Antibody variants against a Cro/Cl family transcriptional regulator

The target is a Cro/Cl family transcriptional regulator from Enterobacteriaceae: MNQITLKEYVKEHGQVRAGAALGVTQIAISKALRAGREIFVVISEEGTVSAFENKAFPSKRRSDETRA

The starting antibody Fv, numbered sequentially along its heavy (H:) and light (L:) chains, is: VH: QVQLQQSGPRLVRPSQTLSLTCAISGDSINSRAVLWSWIRQSPSRGLEWLGRTGDFYFDDNDYAVSVKSRITVNPDTSRNQFTLQLNSVTPEDTALYYCARLKDDESGNRFDYWGQGTLVTVSS VL: QSALTQPASVSGSPGQSITISCTGTSSDIGGHDNVSWYQQHPDKAPKVLLYDVSKRASGVSSRFSGSKSGNTASLTISGLQAEDQADYHCSSDTSDDETVFGGGTKLTVL

Structure prediction before any mutation:
Amino acid sequence: MNQITLKEYVKEHGQVRAGAALGVTQIAISKALRAGREIFVVISEEGTVSAFENKAFPSKRRSDETRA
Amino acid sequence: QVQLQQSGPRLVRPSQTLSLTCAISGDSINSRAVLWSWIRQSPSRGLEWLGRTGDFYFDDNDYAVSVKSRITVNPDTSRNQFTLQLNSVTPEDTALYYCARLKDDESGNRFDYWGQGTLVTVSS
Amino acid sequence: QSALTQPASVSGSPGQSITISCTGTSSDIGGHDNVSWYQQHPDKAPKVLLYDVSKRASGVSSRFSGSKSGNTASLTISGLQAEDQADYHCSSDTSDDETVFGGGTKLTVL
Repeated sequence: MNQITLKEYVKEHGQVRAGAALGVTQIAISKALRAGREIFVVISEEGTVSAFENKAFPSKRRSDETRA
Repeated sequence: QVQLQQSGPRLVRPSQTLSLTCAISGDSINSRAVLWSWIRQSPSRGLEWLGRTGDFYFDDNDYAVSVKSRITVNPDTSRNQFTLQLNSVTPEDTALYYCARLKDDESGNRFDYWGQGTLVTVSS
Repeated sequence: QSALTQPASVSGSPGQSITISCTGTSSDIGGHDNVSWYQQHPDKAPKVLLYDVSKRASGVSSRFSGSKSGNTASLTISGLQAEDQADYHCSSDTSDDETVFGGGTKLTVL
């Protein structure tokens, strides 16, 4: 099982394919990268692609920001 | 077959709020790889994108800078529809308003289904 | 005042080819491949023809083709037919994840 950053995954595959692999729009990928969200992509042995996001604890309240 | 059916008043007075509804059939507002958008058209400005829903679980809505202080787009999952609210309107907001589906998948990014259009006049 | 510049009108005769230009900046067309073209007949909503510069939407004739060089995208219509008479709009994504449109081009088939 391998883990890389979303930025690295997008560099290899592009935003459109990254979105398709993760089940989100290309626009959501673009916005996440521009906001500097700490997202990691996990590729299983079968080639299944999933992701998780590291967030600070405690986190900021969302009412003051539109970014993670 | 996806259909977008628009409704809402056609006359709005200056300083009031313009409200329009777009009802979705043949698709779900929660569908993956789509975002739901409002676009307007006037003779002086042509087509003008106003805003769209964000990716349902991961993202906030996006709004055009020109209207960002006055606009809200609200999805309504229980009714499978979304609304446009544009506050503090002036006669310059007179336009033909469209809702549209933005398909954003591995095939590409495009507005593939549009509502029938609603001509909204802002006048005293 | 459109973010993207299109000619106001173009014309051609049946059977000819024509090209409609759409010029922006490095923040839109120059930096993004999400360029689309929409056809709009009178009193109708726009209909997507091309997206991602050159991909044809389902059911769109191969007479419609698209390309991009630098900050300029082009729609080419070959073998003009009377039904091609319409308004044509280009669009592009921007670096801020907005969508911008051109001012539109009226195509007349003479």

All structures and effects described here are predictions, and none comes from a binding experiment.

What does H:A33Y in CDR-H1 do to the starting design? It is predicted to bind better. The alanine only grazes the target's T25 (target residues carry no prefix), whereas the tyrosine lies against A20, G23 and V24 and hydrogen bonds to the A20 backbone. The larger ring probably fills space that a methyl group cannot reach. Although H:F58 loses its contact with V24, this variant becomes the template, the best design so far and the one that receives further mutations.

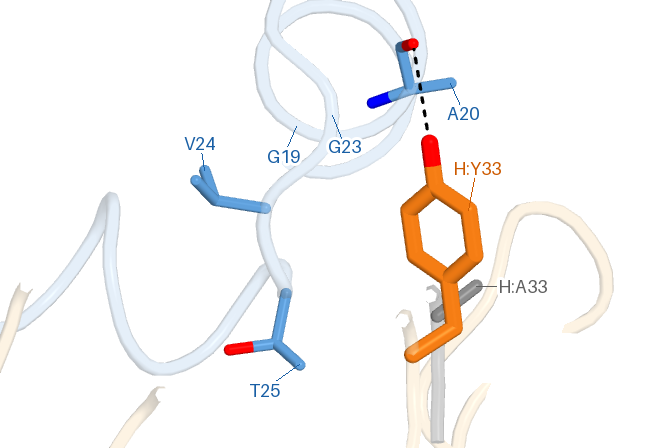
H:A33Y, with the old side chain in gray, the new one in orange, and target residues G19, A20, G23, V24 and T25 in blue. Only one of the repeated predictions is pictured each time, with dashes for its possible hydrogen bonds; the description keeps to bonds found in a majority of the models.

How does H:F58L/L:D97E, in CDR-H2 and CDR-L3, compare with the template? Predicted binding is about the same. At H:58, leucine touches V24 where phenylalanine touched R37. At L:97, glutamate keeps the hydrogen bond to S30, the contact with K31 and the salt bridge with R34. Both mutations preserve the character of the side chain, which may explain why the pair is tolerated. Neither is carried forward.

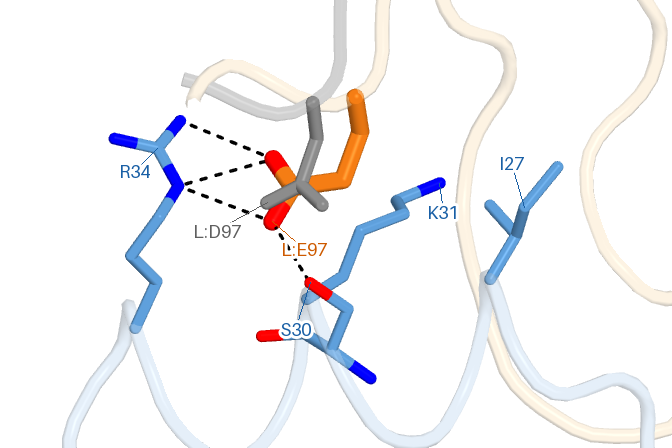
L:D97E beside target residues I27, S30, K31 and R34.

What happens with L:D97L? The result is a predicted loss. Leucine is close to aspartate in size, but its side chain can neither hydrogen bond to S30 nor pair with the positive charge of R34. That is a plausible cause, though the variant cannot be placed reliably on the target, so its contacts are unknown. The template keeps L:D97.

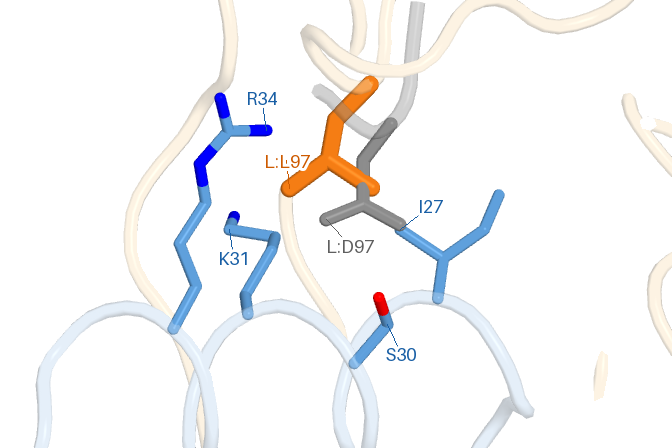
L:D97L with target residues I27, S30, K31 and R34.

What comes of H:D104V/L:D93L, which makes two acidic positions in CDR-H3 and CDR-L3 hydrophobic? The pair brings a predicted gain and joins the template. H:V104 gives up the aspartate's hydrogen bonds to the backbone of Q26 and I27 but still rests on T25 and I27. L:L93 reaches I27, where L:D93 only brushed Q26. Elsewhere, H:F58 regains V24, and L:S95 forms a backbone hydrogen bond to R34. Nonpolar neighbors may suit the hydrophobic I27 better than two charges do, but neither mutation can be credited alone.

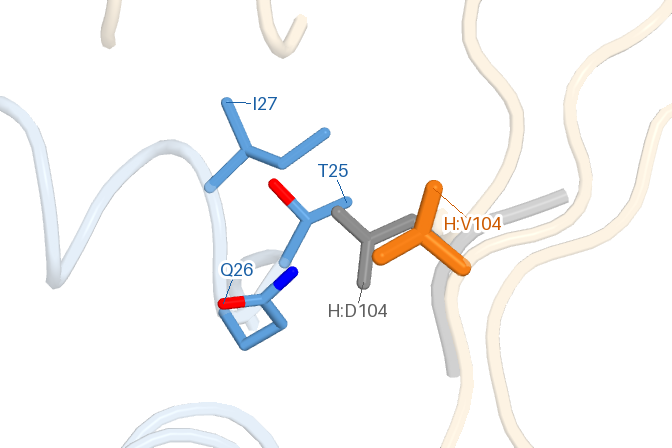
H:D104V next to target residues T25, Q26 and I27.

Does H:L35I, an exchange of isomers in CDR-H1, make a difference? This variant is predicted to bind far worse, so H:L35 stays. Both side chains contact T25 and I27, but H:D55 no longer rests against T25, and L:S95 loses its backbone hydrogen bond to R34. Isoleucine branches closer to the backbone and might shift the fit, though the contacts do not explain so large a loss.

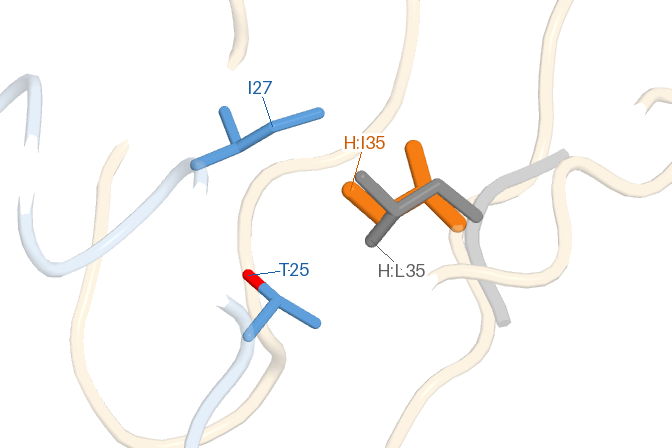
H:L35I beside target residues T25 and I27.

How does H:Y33K fare? It is predicted to bind worse, and the tyrosine remains. In the current template the ring covers G23 and V24, while lysine makes only glancing contact with T25. A new contact between H:F58 and A28 does not compensate. This target loop seems to favor a broad ring over either a flexible charged chain or the original small alanine.

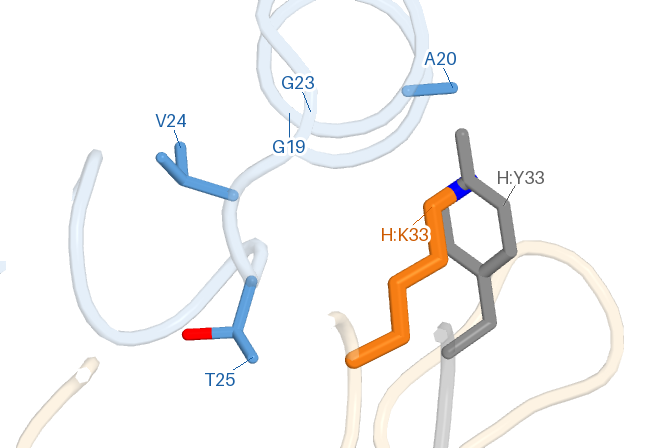
H:Y33K with target residues G19, A20, G23, V24 and T25.

What is the effect of removing a CDR-H2 side chain with H:Y57G? Predicted binding improves, and the mutation enters the template. Neither residue has a lasting contact with the target, so the effect appears indirect. H:R32 now leans on G23, and the neighboring H:F58 gains a backbone hydrogen bond to R37. Glycine allows backbone shapes that other residues resist, which may let the loop settle more closely.

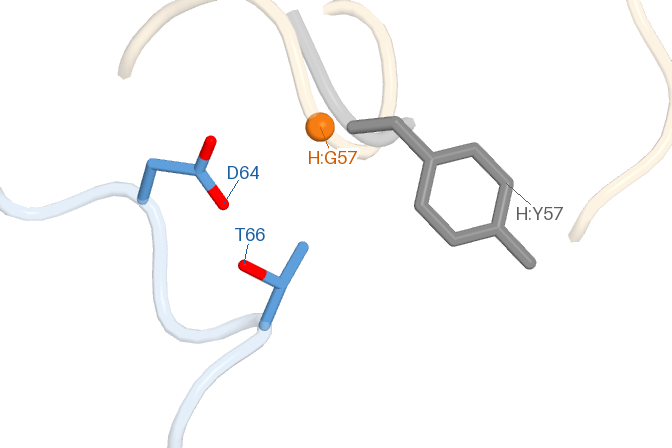
H:Y57G, with the old binder laid onto the new pose and target residues D64 and T66 drawn.

And H:F58D, one position along? Here there is a predicted loss, and the template is unchanged. The phenylalanine sits among V24, A28, A32, R37 and I39, a largely nonpolar patch, while aspartate holds no steady contact. H:D59 also loses its contact and salt bridge with K31, although H:D60 gains a salt bridge there and H:F56 reaches V24. A small charged group is probably a poor match for a patch that accepts phenylalanine or, in the earlier pair, leucine.

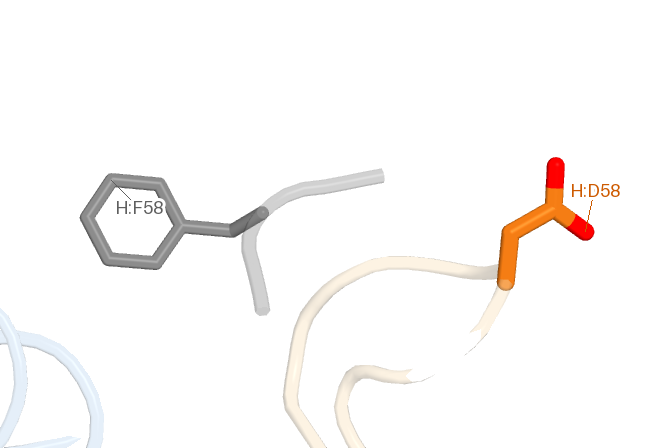
H:F58D, with the old binder overlaid on the new pose.

What does H:D105T/L:D97G do in CDR-H3 and CDR-L3? It causes a large predicted loss and is set aside. H:D105 only skims V16, and threonine has no stable contact. L:D97 touches I27 and K31 and bonds to S30 and R34, whereas glycine keeps just a faint contact with R34. H:L35 also loses I27, while H:D59 picks up A28. The missing L:97 side chain looks the likelier cause, but the two mutations are not tested separately.

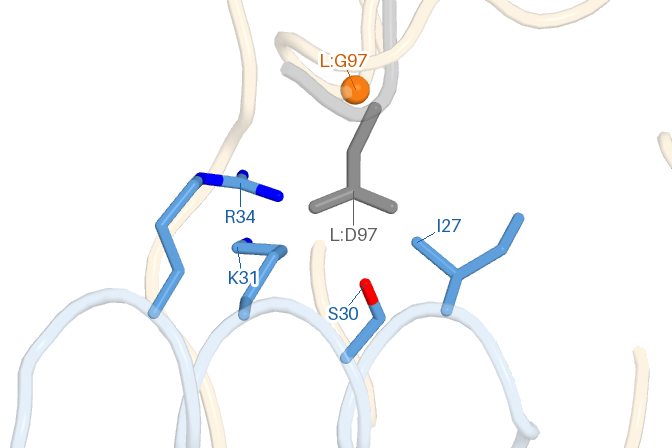
L:D97G near target residues I27, S30, K31 and R34.

Where does H:Y33T/H:G57K stand against the template? It is predicted to bind much worse, and neither mutation is kept. Threonine gives up the ring's contacts with G23 and V24 and scarcely reaches T25. Lysine merely grazes T66, and H:F58 loses its backbone hydrogen bond to R37, though H:D59 gains A28. The pair plausibly removes both the ring's coverage and the glycine's freedom, with the share of each unknown.

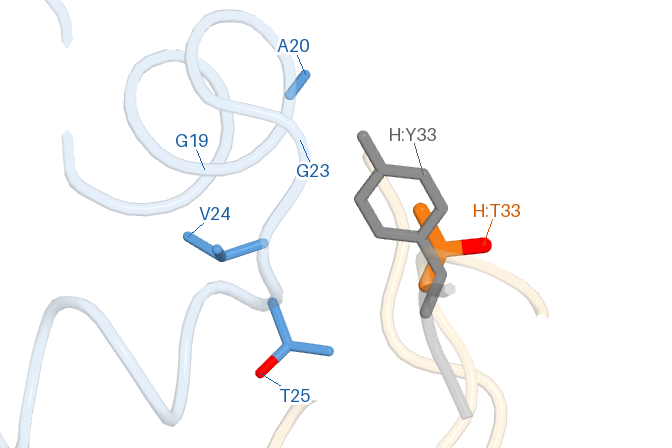
H:Y33T beside target residues G19, A20, G23, V24 and T25.

What if CDR-H2 trades an acid for a hydrophobic residue through H:D55I? A large predicted loss follows, so H:D55 is retained. The aspartate fits against V24, T25 and A28 and hydrogen bonds to both the backbone and the side chain of T25. Isoleucine keeps none of this, and the links from H:F58 to the target's R37 by backbone hydrogen bond and from H:D59 to K31 disappear too. The aspartate's hydrogen bonds probably anchor the surrounding loop.

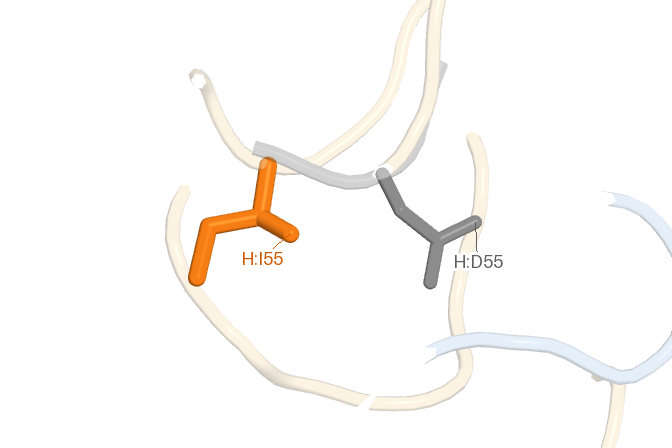
H:D55I, with the old binder superimposed on the new pose.

Does H:E106M in CDR-H3 alter the prediction? It leaves predicted binding essentially level, and the template keeps H:E106. Glutamate lies along V16 and A20 on a target helix, and methionine holds both contacts while adding R17. The position seems to use the length of the side chain more than its charge, and an extra contact need not mean a gain.

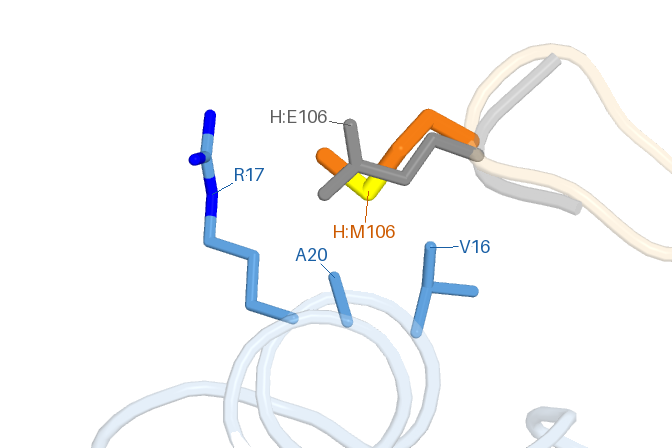
H:E106M alongside target residues V16, R17 and A20.

How does a small polar residue perform in L:D97S? The variant is predicted to bind worse and is not kept. Serine still touches K31 and hydrogen bonds to R34, but the salt bridge and the bond to S30 are gone. I27 loses its contacts with L:97, H:L35 and H:R52, while H:D59 gains A28. Since only the glutamate variant matches its template, L:97 appears to need a negative charge as well as polarity.

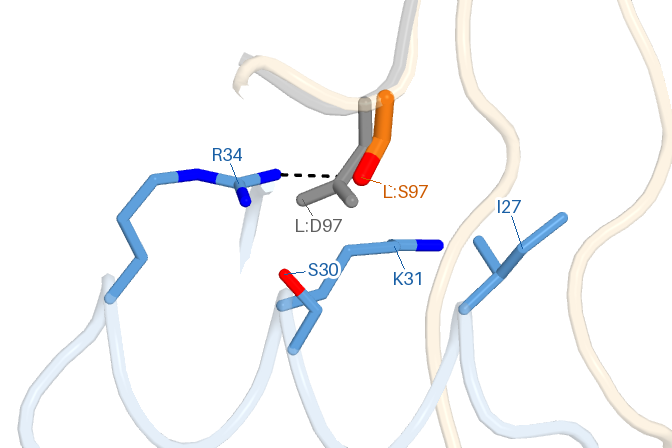
L:D97S with target residues I27, S30, K31 and R34.

What follows from L:L93T in CDR-L3? There is no clear predicted change, and L:L93 stays. Leucine contacts I27, whereas threonine has no steady partner, so that contact seems dispensable. This hints that the earlier paired gain owes more to H:V104, or to removing the charge at L:93, than to the leucine itself.

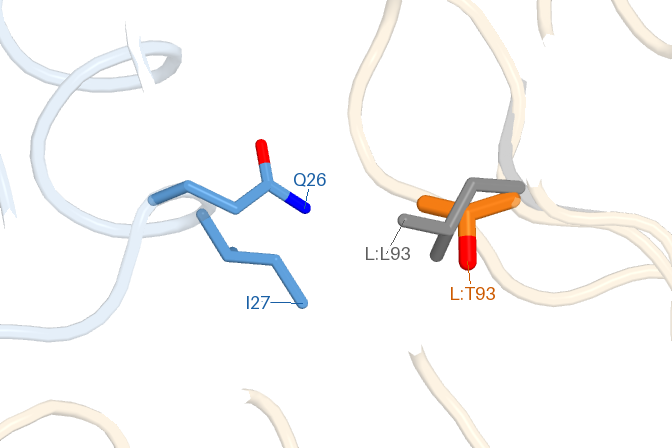
L:L93T near target residues Q26 and I27.

What does an aromatic ring do in CDR-H2 with H:R52Y? The predicted loss is large, and the arginine is kept. H:R52 lies against I27, and a rigid ring may not fit where its flexible chain does. The modelled placement of this variant is too uncertain for contacts to confirm that explanation.

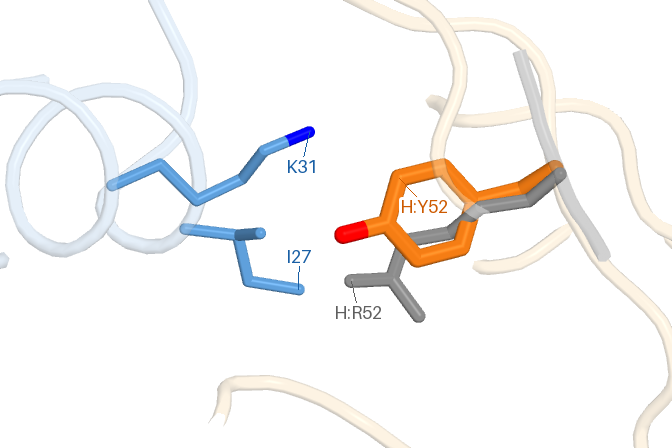
H:R52Y beside target residues I27 and K31.

The best design overall is H:A33Y/H:Y57G/H:D104V/L:D93L, which is predicted to bind far better than the start, with moderate confidence in its modelled interface: VH: QVQLQQSGPRLVRPSQTLSLTCAISGDSINSRYVLWSWIRQSPSRGLEWLGRTGDFGFDDNDYAVSVKSRITVNPDTSRNQFTLQLNSVTPEDTALYYCARLKVDESGNRFDYWGQGTLVTVSS VL: QSALTQPASVSGSPGQSITISCTGTSSDIGGHDNVSWYQQHPDKAPKVLLYDVSKRASGVSSRFSGSKSGNTASLTISGLQAEDQADYHCSSLTSDDETVFGGGTKLTVL

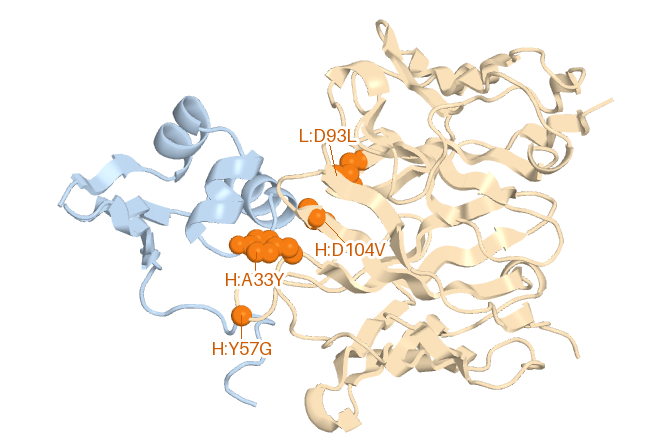
The whole final complex, with the target in pale blue, the binder in pale orange, and side chains that differ from the start as orange spheres.

Against this target, the predictions favor a binder that covers the stretch from G23 to A28 with well-fitted, mostly nonpolar surfaces. That means an aromatic ring at H:33 over G23 and V24, leucine at H:35 against T25 and I27, and a hydrophobic residue at H:58 for the patch around V24. Near I27 they also favor arginine at H:52, and valine at H:104 together with an uncharged L:93. Glycine at H:57 appears to help without touching the target.

The favored polar anchors are aspartate at H:55 for T25 and an acidic residue at L:97 for S30 and R34. H:D59 and H:D62 pair with K31 in the model, though neither is varied, while H:106 and L:93 allow some latitude. The predictions argue against replacing the acids at H:55 and L:97 with neutral residues, putting a small or charged residue at H:33 or an acid at H:58, placing tyrosine at H:52, and assuming that isoleucine can stand in for leucine at H:35.